The chaperone NapD from Gammaproteobacteria asks a binder to handle two kinds of chemistry at once. The site is mostly β-strand, with aliphatic and aromatic side chains that favor a close nonpolar cover, but it also includes histidines, an arginine and an acidic C-terminal tail, which need polar partners or water. Everything described here, structures and outcomes alike, was predicted by computation, and none of it comes from binding measurements.

The target sequence was: MNICGILVHAKPTSFDAVRERLLSVDGIEIHGMSDEGRVVITLEEDDEDAMSDALHKVQTLEGVISASMIYHHNEDEV

The starting antibody Fv was: VH: QVQLQESGPGLVKPSQTLSLTCSFSGFSLSSSIGSTGWIRQPSGKGLEWLAHITRRGKTSYNPSLKSRLTISKDTSKNQVSLKITSVTAADTAVYFCARISTKFGVLDSWGQGTLVTVSS VL: DIQMTQSTSSLSASVGDRVTITCRASQSINGTLNWYQQKPGKAVKLLIYWTLALQSGVPSRFSGSGSGTDYTLTISSLQQEDFATYFCQQNSGGVFTFGQGTKLEIK

Backbone model:
Amino acid sequence: MNICGILVHAKPTSFDAVRERLLSVDGIEIHGMSDEGRVVITLEEDDEDAMSDALHKVQTLEGVISASMIYHHNEDEV
Amino acid sequence: QVQLQESGPGLVKPSQTLSLTCSFSGFSLSSSIGSTGWIRQPSGKGLEWLAHITRRGKTSYNPSLKSRLTISKDTSKNQVSLKITSVTAADTAVYFCARISTKFGVLDSWGQGTLVTVSS
Amino acid sequence: DIQMTQSTSSLSASVGDRVTITCRASQSINGTLNWYQQKPGKAVKLLIYWTLALQSGVPSRFSGSGSGTDYTLTISSLQQEDFATYFCQQNSGGVFTFGQGTKLEIK
Repeated sequence: MNICGILVHAKPTSFDAVRERLLSVDGIEIHGMSDEGRVVITLEEDDEDAMSDALHKVQTLEGVISASMIYHHNEDEV
Repeated sequence: QVQLQESGPGLVKPSQTLSLTCSFSGFSLSSSIGSTGWIRQPSGKGLEWLAHITRRGKTSYNPSLKSRLTISKDTSKNQVSLKITSVTAADTAVYFCARISTKFGVLDSWGQGTLVTVSS
Repeated sequence: DIQMTQSTSSLSASVGDRVTITCRASQSINGTLNWYQQKPGKAVKLLIYWTLALQSGVPSRFSGSGSGTDYTLTISSLQQEDFATYFCQQNSGGVFTFGQGTKLEIK
């Protein structure tokens, strides 16, 4: 099991739509949102390949300007 | 729900070893220790991270103090300990233990702190 | 090592004021910037993690923002219980580094 913390930057005018798109991705939880279009999420996946795919999906969602990993926890370190 | 309590000697003489203990209590998972860190604060000054130990026992130390620090845990007693060797007046501070969240990697629960004074 | 600087060591304000506390990193960090509240004789409390996420039980008047090297904590309408010292902290690369603190005092 892998957990990533991800900081998403979205256009403020698309924010509600981006929120809904983010919530449609399996394994995502939203932990905070700002008026400036910043969203903090966690992404939980079974392995590194699934994590890579999901992160790429988030980065390519319509309305997302950028998404970068800010925290990574690997099950082997627990 | 998790509660942390520091225990320390109060007063230590220079050149001695300072020993601190962090005891855990709380929630239904209280028999296992999560990742635990030690932070100190000299009077009127900022916070300084000292060390942390993960659930599996991996240790990390502040590089500037590493040679004098030892962090360890005793899962049977639900405790994490810190030793600081060769103390000086510069080690006078309030010492805190804190839990490091596994999910977020942040110091999400802190003890109340215990004052240690190094005085000759 | 990344150093965290809170340029204001003390700030005076009145109940109801909007307060902003700033924190600067010596180099760009990836948003792993957290805010803590400290009151005398009490355990330090986590307020904000990852720049903007509110810890459970923290009032919505607290908010965080920033990117790169510049970060802020904002209290939208100061309450009596908010007089405390506030610390920023980063943990990029497994090293925890705190700012010097900003003491918020009643005017």

Numbering runs sequentially along each chain and follows no antibody scheme. Binder residues carry the label VH or VL, and unlabelled residues belong to NapD.

In the starting model, CDR-L2 lay across the strands, with VL W50 against G5, V40, T42, I70 and Y71, VL L52 against G32, M33, R38 and V40, and VL A53 on H31. VL N30 and VL T32 of CDR-L1 met I70. In CDR-H3, VH T102 made a backbone hydrogen bond to Y71, VH K103 formed salt bridges with E29 and E44, and VH F104 rested on H31 and T42. VH R56 of CDR-H2 reached V78 in the tail. A script chose the swaps, and each candidate was built on and compared with the best design so far, called the parent.

The first candidate, VH F104Q/VL A53Y, scored far below the parent. Both original residues had leaned on H31, and the variant could not be placed reliably on NapD. Losing a nonpolar ring on one side of that histidine and adding bulk on another could each have spoiled the fit.

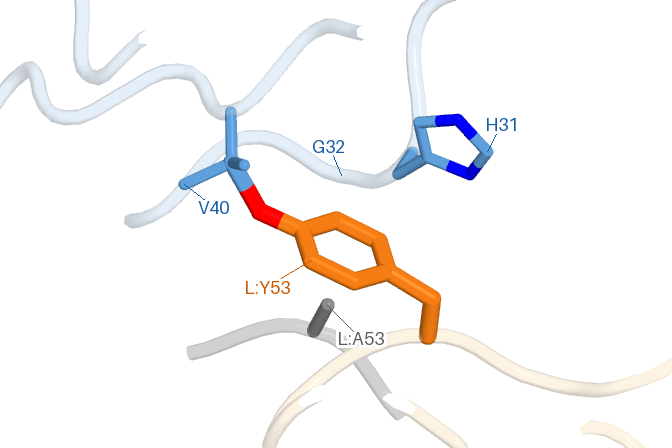
The VL A53Y swap is shown near H31, G32 and V40, with the old side chain gray, the new one orange and target residues blue. The close-ups each come from a single predicted structure, whose polar contacts are dashed; the text goes by what most predictions agree on, which may be fewer bonds.

VH R55K/S101D/F104I scored about level with the parent and was not kept. VH I104 only grazed H31, T42 and Y71, VH D101 lost the serine's faint contact with Y71, and VH position 55 stayed disengaged. Hydrogen bonds involving backbone atoms appeared from VH R56 to D76, VH T102 to H73 and VH G105 to Y71, perhaps offsetting the looser packing.

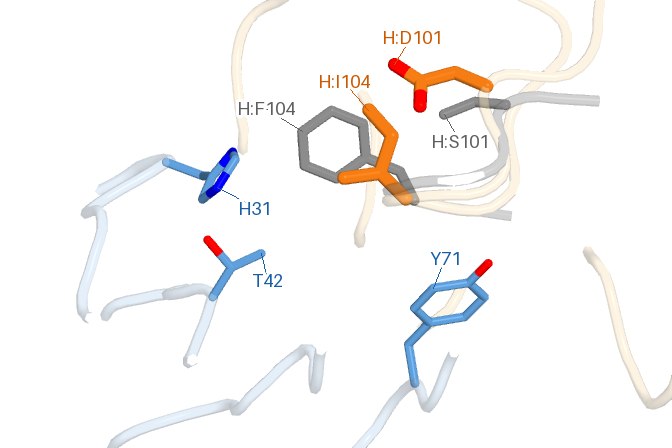
VH F104I and VH S101D are shown with H31, T42 and Y71.

VH T36S/F104I scored above the parent and replaced it. The swapped residues' own contacts did not explain this, since VH position 36 in CDR-H1 had no lasting contact before or after and the isoleucine merely brushed H31 and Y71. Elsewhere, VH R56 settled against D76, framework residue VL Y49 met H31, and VL G66 gained a backbone hydrogen bond to R38. The pair may have let the Fv seat itself differently.

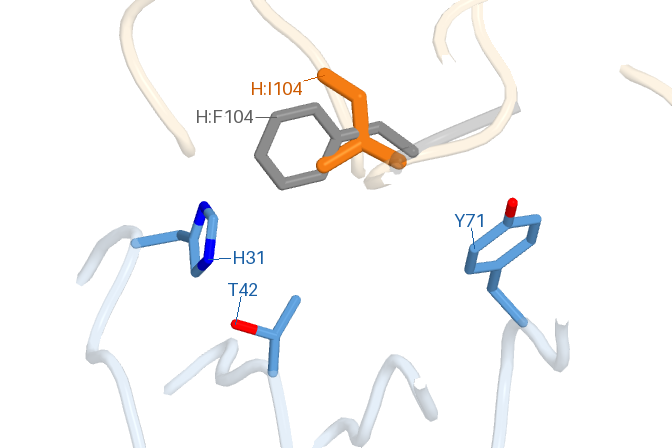
VH F104I appears beside H31, T42 and Y71.

With VH T102E/VL L52F, the design was expected to be a stronger binder, and both swaps were carried forward. The phenylalanine kept the leucine's partners and extended to L7, S34 and V39, as a broad, flat ring can on a sheet. The glutamate preserved the backbone bond to Y71 and the packing against H73 while adding a hydrogen bond to that histidine. The salt bridge from VH K103 to E44 also showed up again. Either swap, or both, could account for the gain.

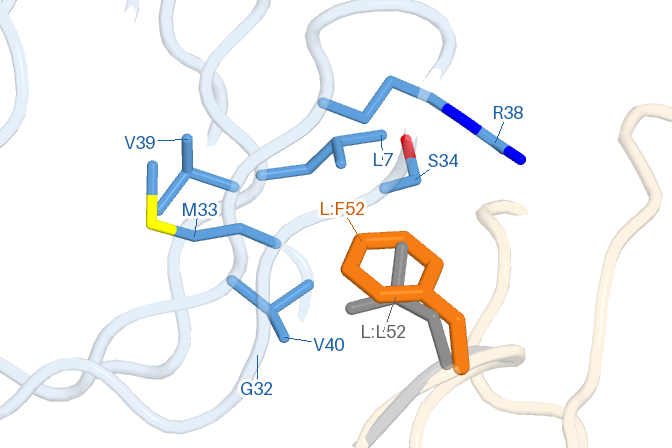
VL L52F is drawn among L7, G32, M33, S34, R38, V39 and V40.

VH R55K/I104P/G105N scored far below this new parent. The original residues had only marginal contacts, VH R55 with E75 and the CDR-H3 pair around Y71, and no dependable complex emerged afterward. Proline restricts the backbone and replacing glycine removes flexibility, so a distorted CDR-H3 is a plausible cause.

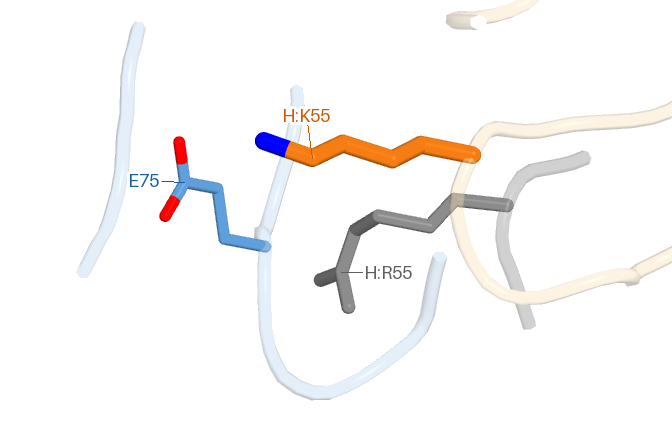
VH R55K is shown with E75.

A much weaker binder was predicted for VH G105Y/VL F52W. The glycine had skimmed Y71 and the phenylalanine had covered the patch around L7 and V40, but the variant's placement was uncertain. Both swaps added bulk, possibly more than these positions could hold.

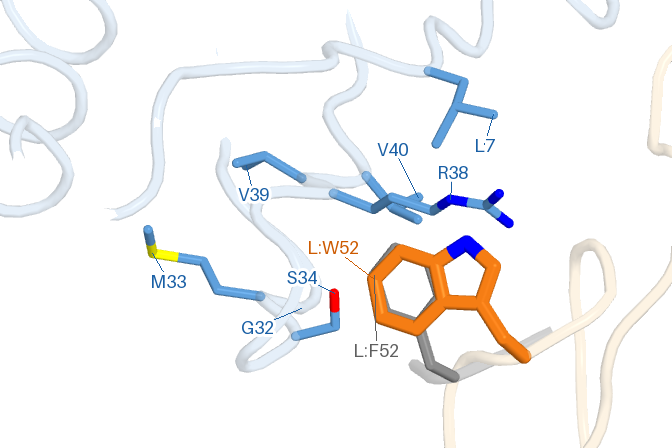
VL F52W is shown at the patch that includes L7, M33, R38 and V40.

The candidate VH G105F/VL Y49K fell far below the parent. The new phenylalanine lay against Y71, H73 and V78, while the lysine traded the tyrosine's packing and hydrogen bond at H31 for a bond to its backbone. VH R55 gained a salt bridge to E75, but VH E102 lost its hydrogen bonds to Y71 and H73 and sat near the like charge of E75. The added ring may have displaced interactions worth more than its own.

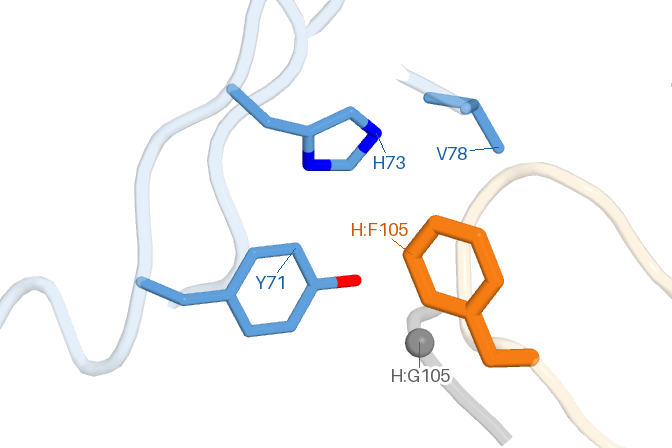
VH G105F is drawn with Y71, H73 and V78.

VH K103N/VL Y49H was expected to bind much more weakly. The histidine reproduced the tyrosine's kinds of contact with H31, whereas the asparagine stayed on I3 but gave up the salt bridges to E29 and E44. Lost charge pairing is the likelier cause, although the swaps were not separated. New links from VH R55 to E75 and VH G105 to Y71 did not make up the difference.

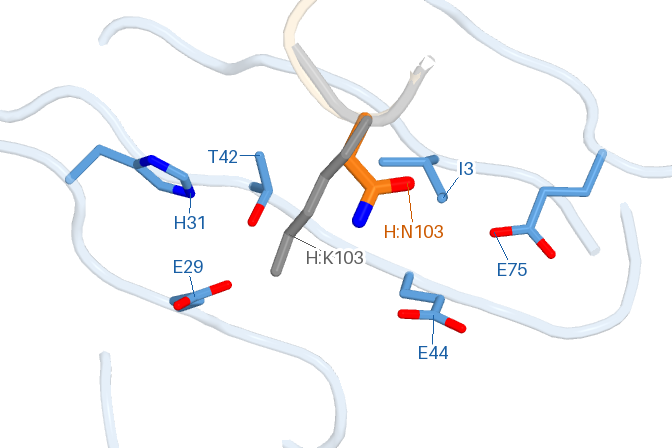
VH K103N appears with I3, E29, H31, T42, E44 and E75.

VH R56V/VL F52Y scored below the parent. The valine touched V78 in place of the arginine's salt bridge to D76. The tyrosine held L7, S34, R38 and V40 but let go of G32, M33 and V39, suggesting that its hydroxyl shifted the ring. The links from VH K103 to E44 and VL G66 to R38 also disappeared.

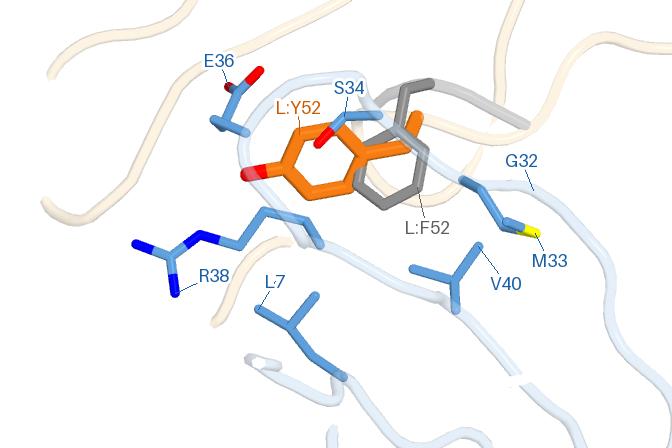
VL F52Y is shown among L7, G32, M33, S34, E36, R38 and V40.

For VH S32Y/VL F52E, the prediction was a far weaker binder. VH S32 had made no stable contact, and the variant had no trustworthy binding mode to inspect. A carboxylate would probably be costly to bury on the largely nonpolar patch that VL F52 had covered, even with R38 nearby.

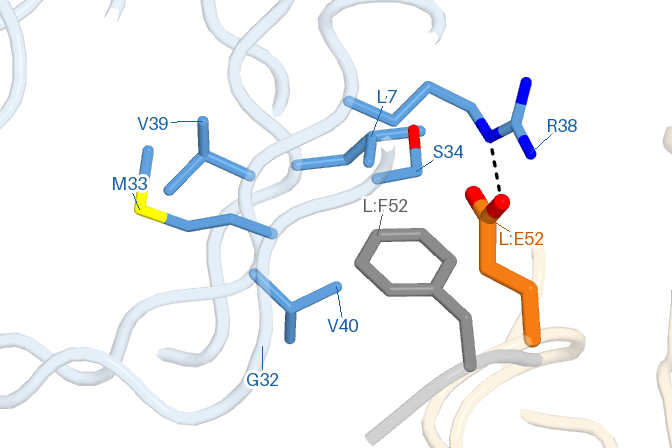
VL F52E is drawn with target residues including L7, M33, R38 and V40.

VH D108A/VL G31A/VL G94D scored above the parent and took its place. Only VL A31 reached the target, lightly touching L7 where the glycine had made no regular contact. VH R55 gained a salt bridge to E75, and VH R56 moved its packing from D76 to V78. These changes explain the gain only in part and single out no one swap.

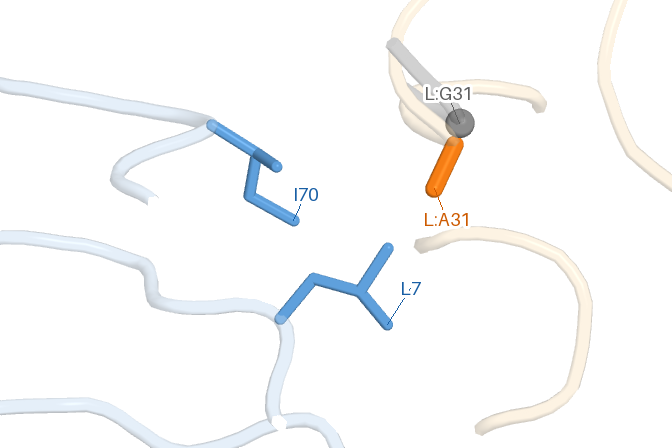
VL G31A appears near L7 and I70.

VH S32D/VH S101Q/VL Y49R came out far below the updated parent. Of the replaced residues, only VL Y49 had been firmly engaged, through packing and a hydrogen bond at H31. The variant gave no reliable structure, but a flexible, charged arginine may be a poor substitute for that ring.

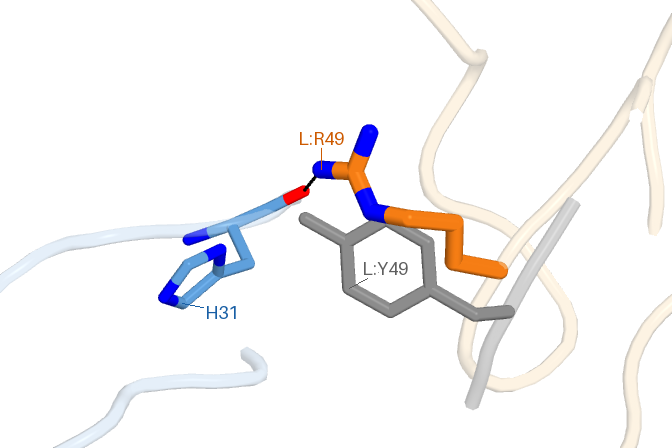
VL Y49R is shown beside H31.

Much weaker binding was expected of VH G105V/VL T51Y/VL F52Q. Beforehand, VH G105 had brushed Y71 and VL T51 had brushed R38, next to the broad footprint of VL F52. The new contacts could not be established, leaving crowding at the two small residues and loss of the aromatic cover as possible causes.

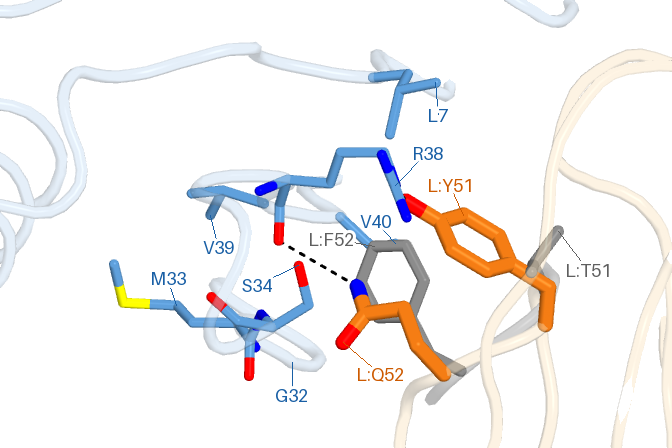
VL F52Q and VL T51Y are drawn at the patch containing L7, M33, R38 and V40.

VH G105F/VL Y49T/VL F52Y scored far below the parent. The threonine no longer held H31, and VL Y52 retained only L7 and R38. VH F105 hardly met Y71, and VH E102 lost its hold on Y71 and H73, echoing the earlier candidate with this phenylalanine. Some new packing at E29, H31 and G32 evidently did not compensate.

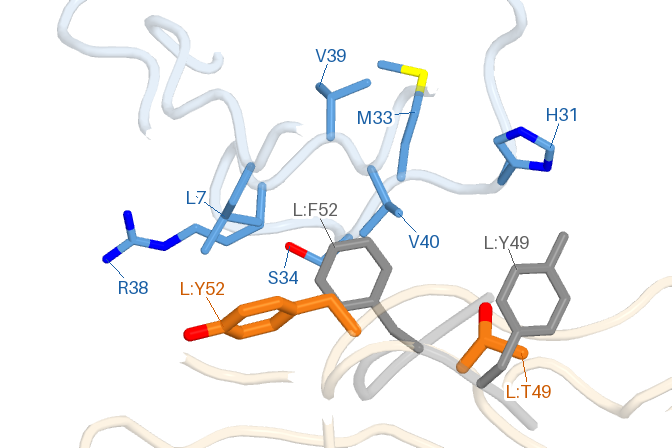
VL F52Y and VL Y49T appear with residues including L7, H31, R38 and V40.

The pair VL Y49S/W50Y was predicted to be a far weaker binder. The parent's adjacent rings had spanned H31 and the surface around G5, V40 and I70, and the variant found no convincing position. Because G5 has no side chain, it may leave a hollow that tryptophan fills better than tyrosine, though the serine could equally be responsible.

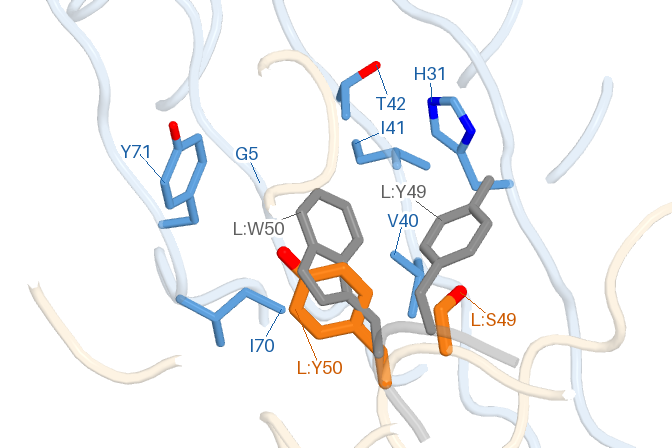
VL W50Y and VL Y49S are shown with G5, H31, V40, I41, T42, I70 and Y71.

VL Y49F/F52L scored below the parent. VL F49 still lay against H31 but lacked the hydroxyl for a hydrogen bond, and the leucine withdrew from L7, S34 and V39. The salt bridge from VH R55 to E75 was also lost. The result fits a role for both the hydroxyl and the larger ring without isolating either.

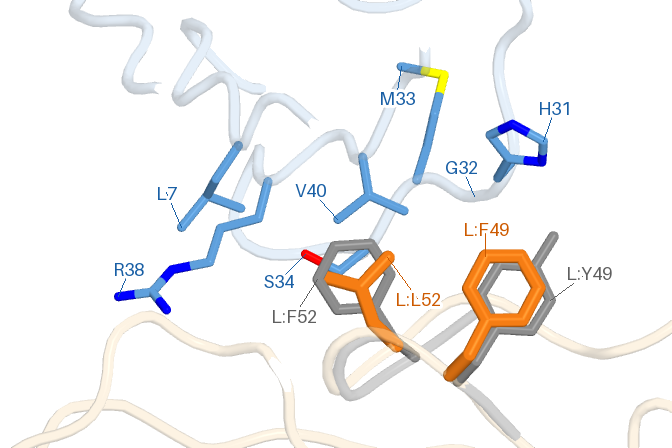
VL F52L and VL Y49F are drawn with L7, H31, G32, M33, S34, R38 and V40.

With VH R55K/VL Y49T, the design fell far below the parent. The original residues had bonded to E75 and H31 respectively, and the new complex was too uncertain to read. Lysine keeps the positive charge, so suspicion falls more on the loss of the tyrosine.

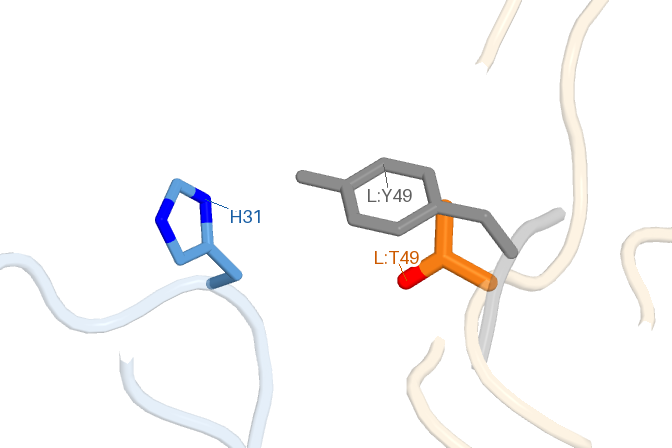
VL Y49T appears next to H31.

VH R56A/VL N30Y/VL Y49D was expected to be a much weaker binder. The swaps altered residues that had rested on V78, I70 and H31, and no credible placement resulted. The cause is unresolved, although every candidate that replaced VL Y49 scored below its parent.

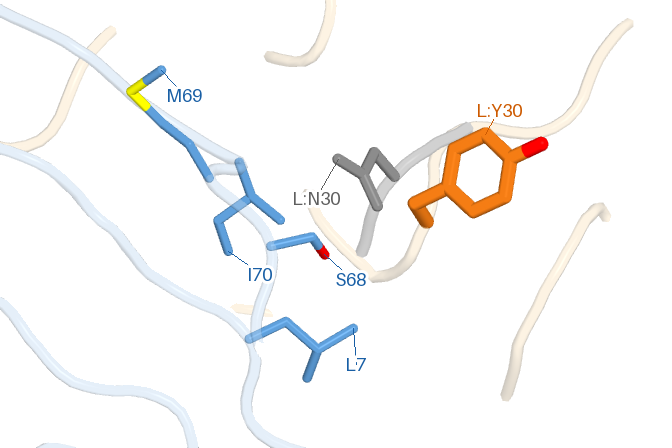
VL N30Y, with the variant laid onto the parent's pose, is shown near L7, S68, M69 and I70.

The best design overall therefore carried VH T36S/T102E/F104I/D108A and VL G31A/L52F/G94D. It scored far above the starting Fv, and its interface was predicted with confidence.

Its sequence was: VH: QVQLQESGPGLVKPSQTLSLTCSFSGFSLSSSIGSSGWIRQPSGKGLEWLAHITRRGKTSYNPSLKSRLTISKDTSKNQVSLKITSVTAADTAVYFCARISEKIGVLASWGQGTLVTVSS VL: DIQMTQSTSSLSASVGDRVTITCRASQSINATLNWYQQKPGKAVKLLIYWTFALQSGVPSRFSGSGSGTDYTLTISSLQQEDFATYFCQQNSGDVFTFGQGTKLEIK

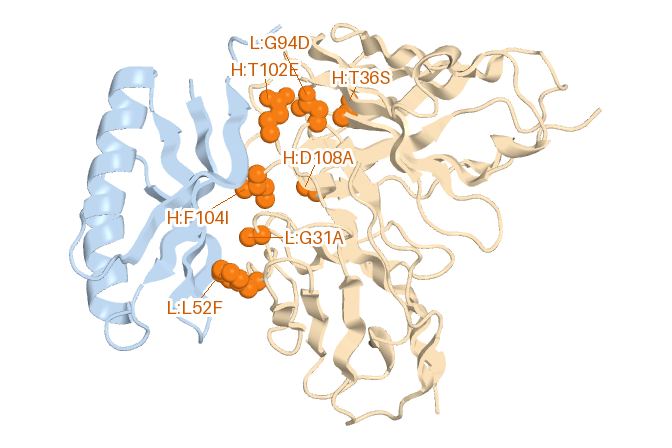
The whole final complex is shown with NapD pale blue, the binder pale orange and the side chains that differ from the start as orange spheres.

Since swaps always came in groups, the preferences at single positions are inferences. On the strands, the predictions favored three aromatic residues: VL Y49 with its ring and hydroxyl at H31, VL W50 over G5 and its neighbors, and a nonpolar VL F52 spanning L7, M33 and V40. VL N30 and VL T32 supported them at I70. The heavy chain supplied the charged partners, with VH E102 bonding to Y71 and H73, a positive VH K103 facing E29 and, in some models, E44, and VH R55 and VH R56 along the acidic tail. The predictions went against replacing VL Y49, shrinking VL W50, making VL F52 smaller, larger or more polar, and removing the charge of VH K103. They also favored keeping glycine at VH position 105, where every larger residue tried came with a steep drop, even when it added contacts.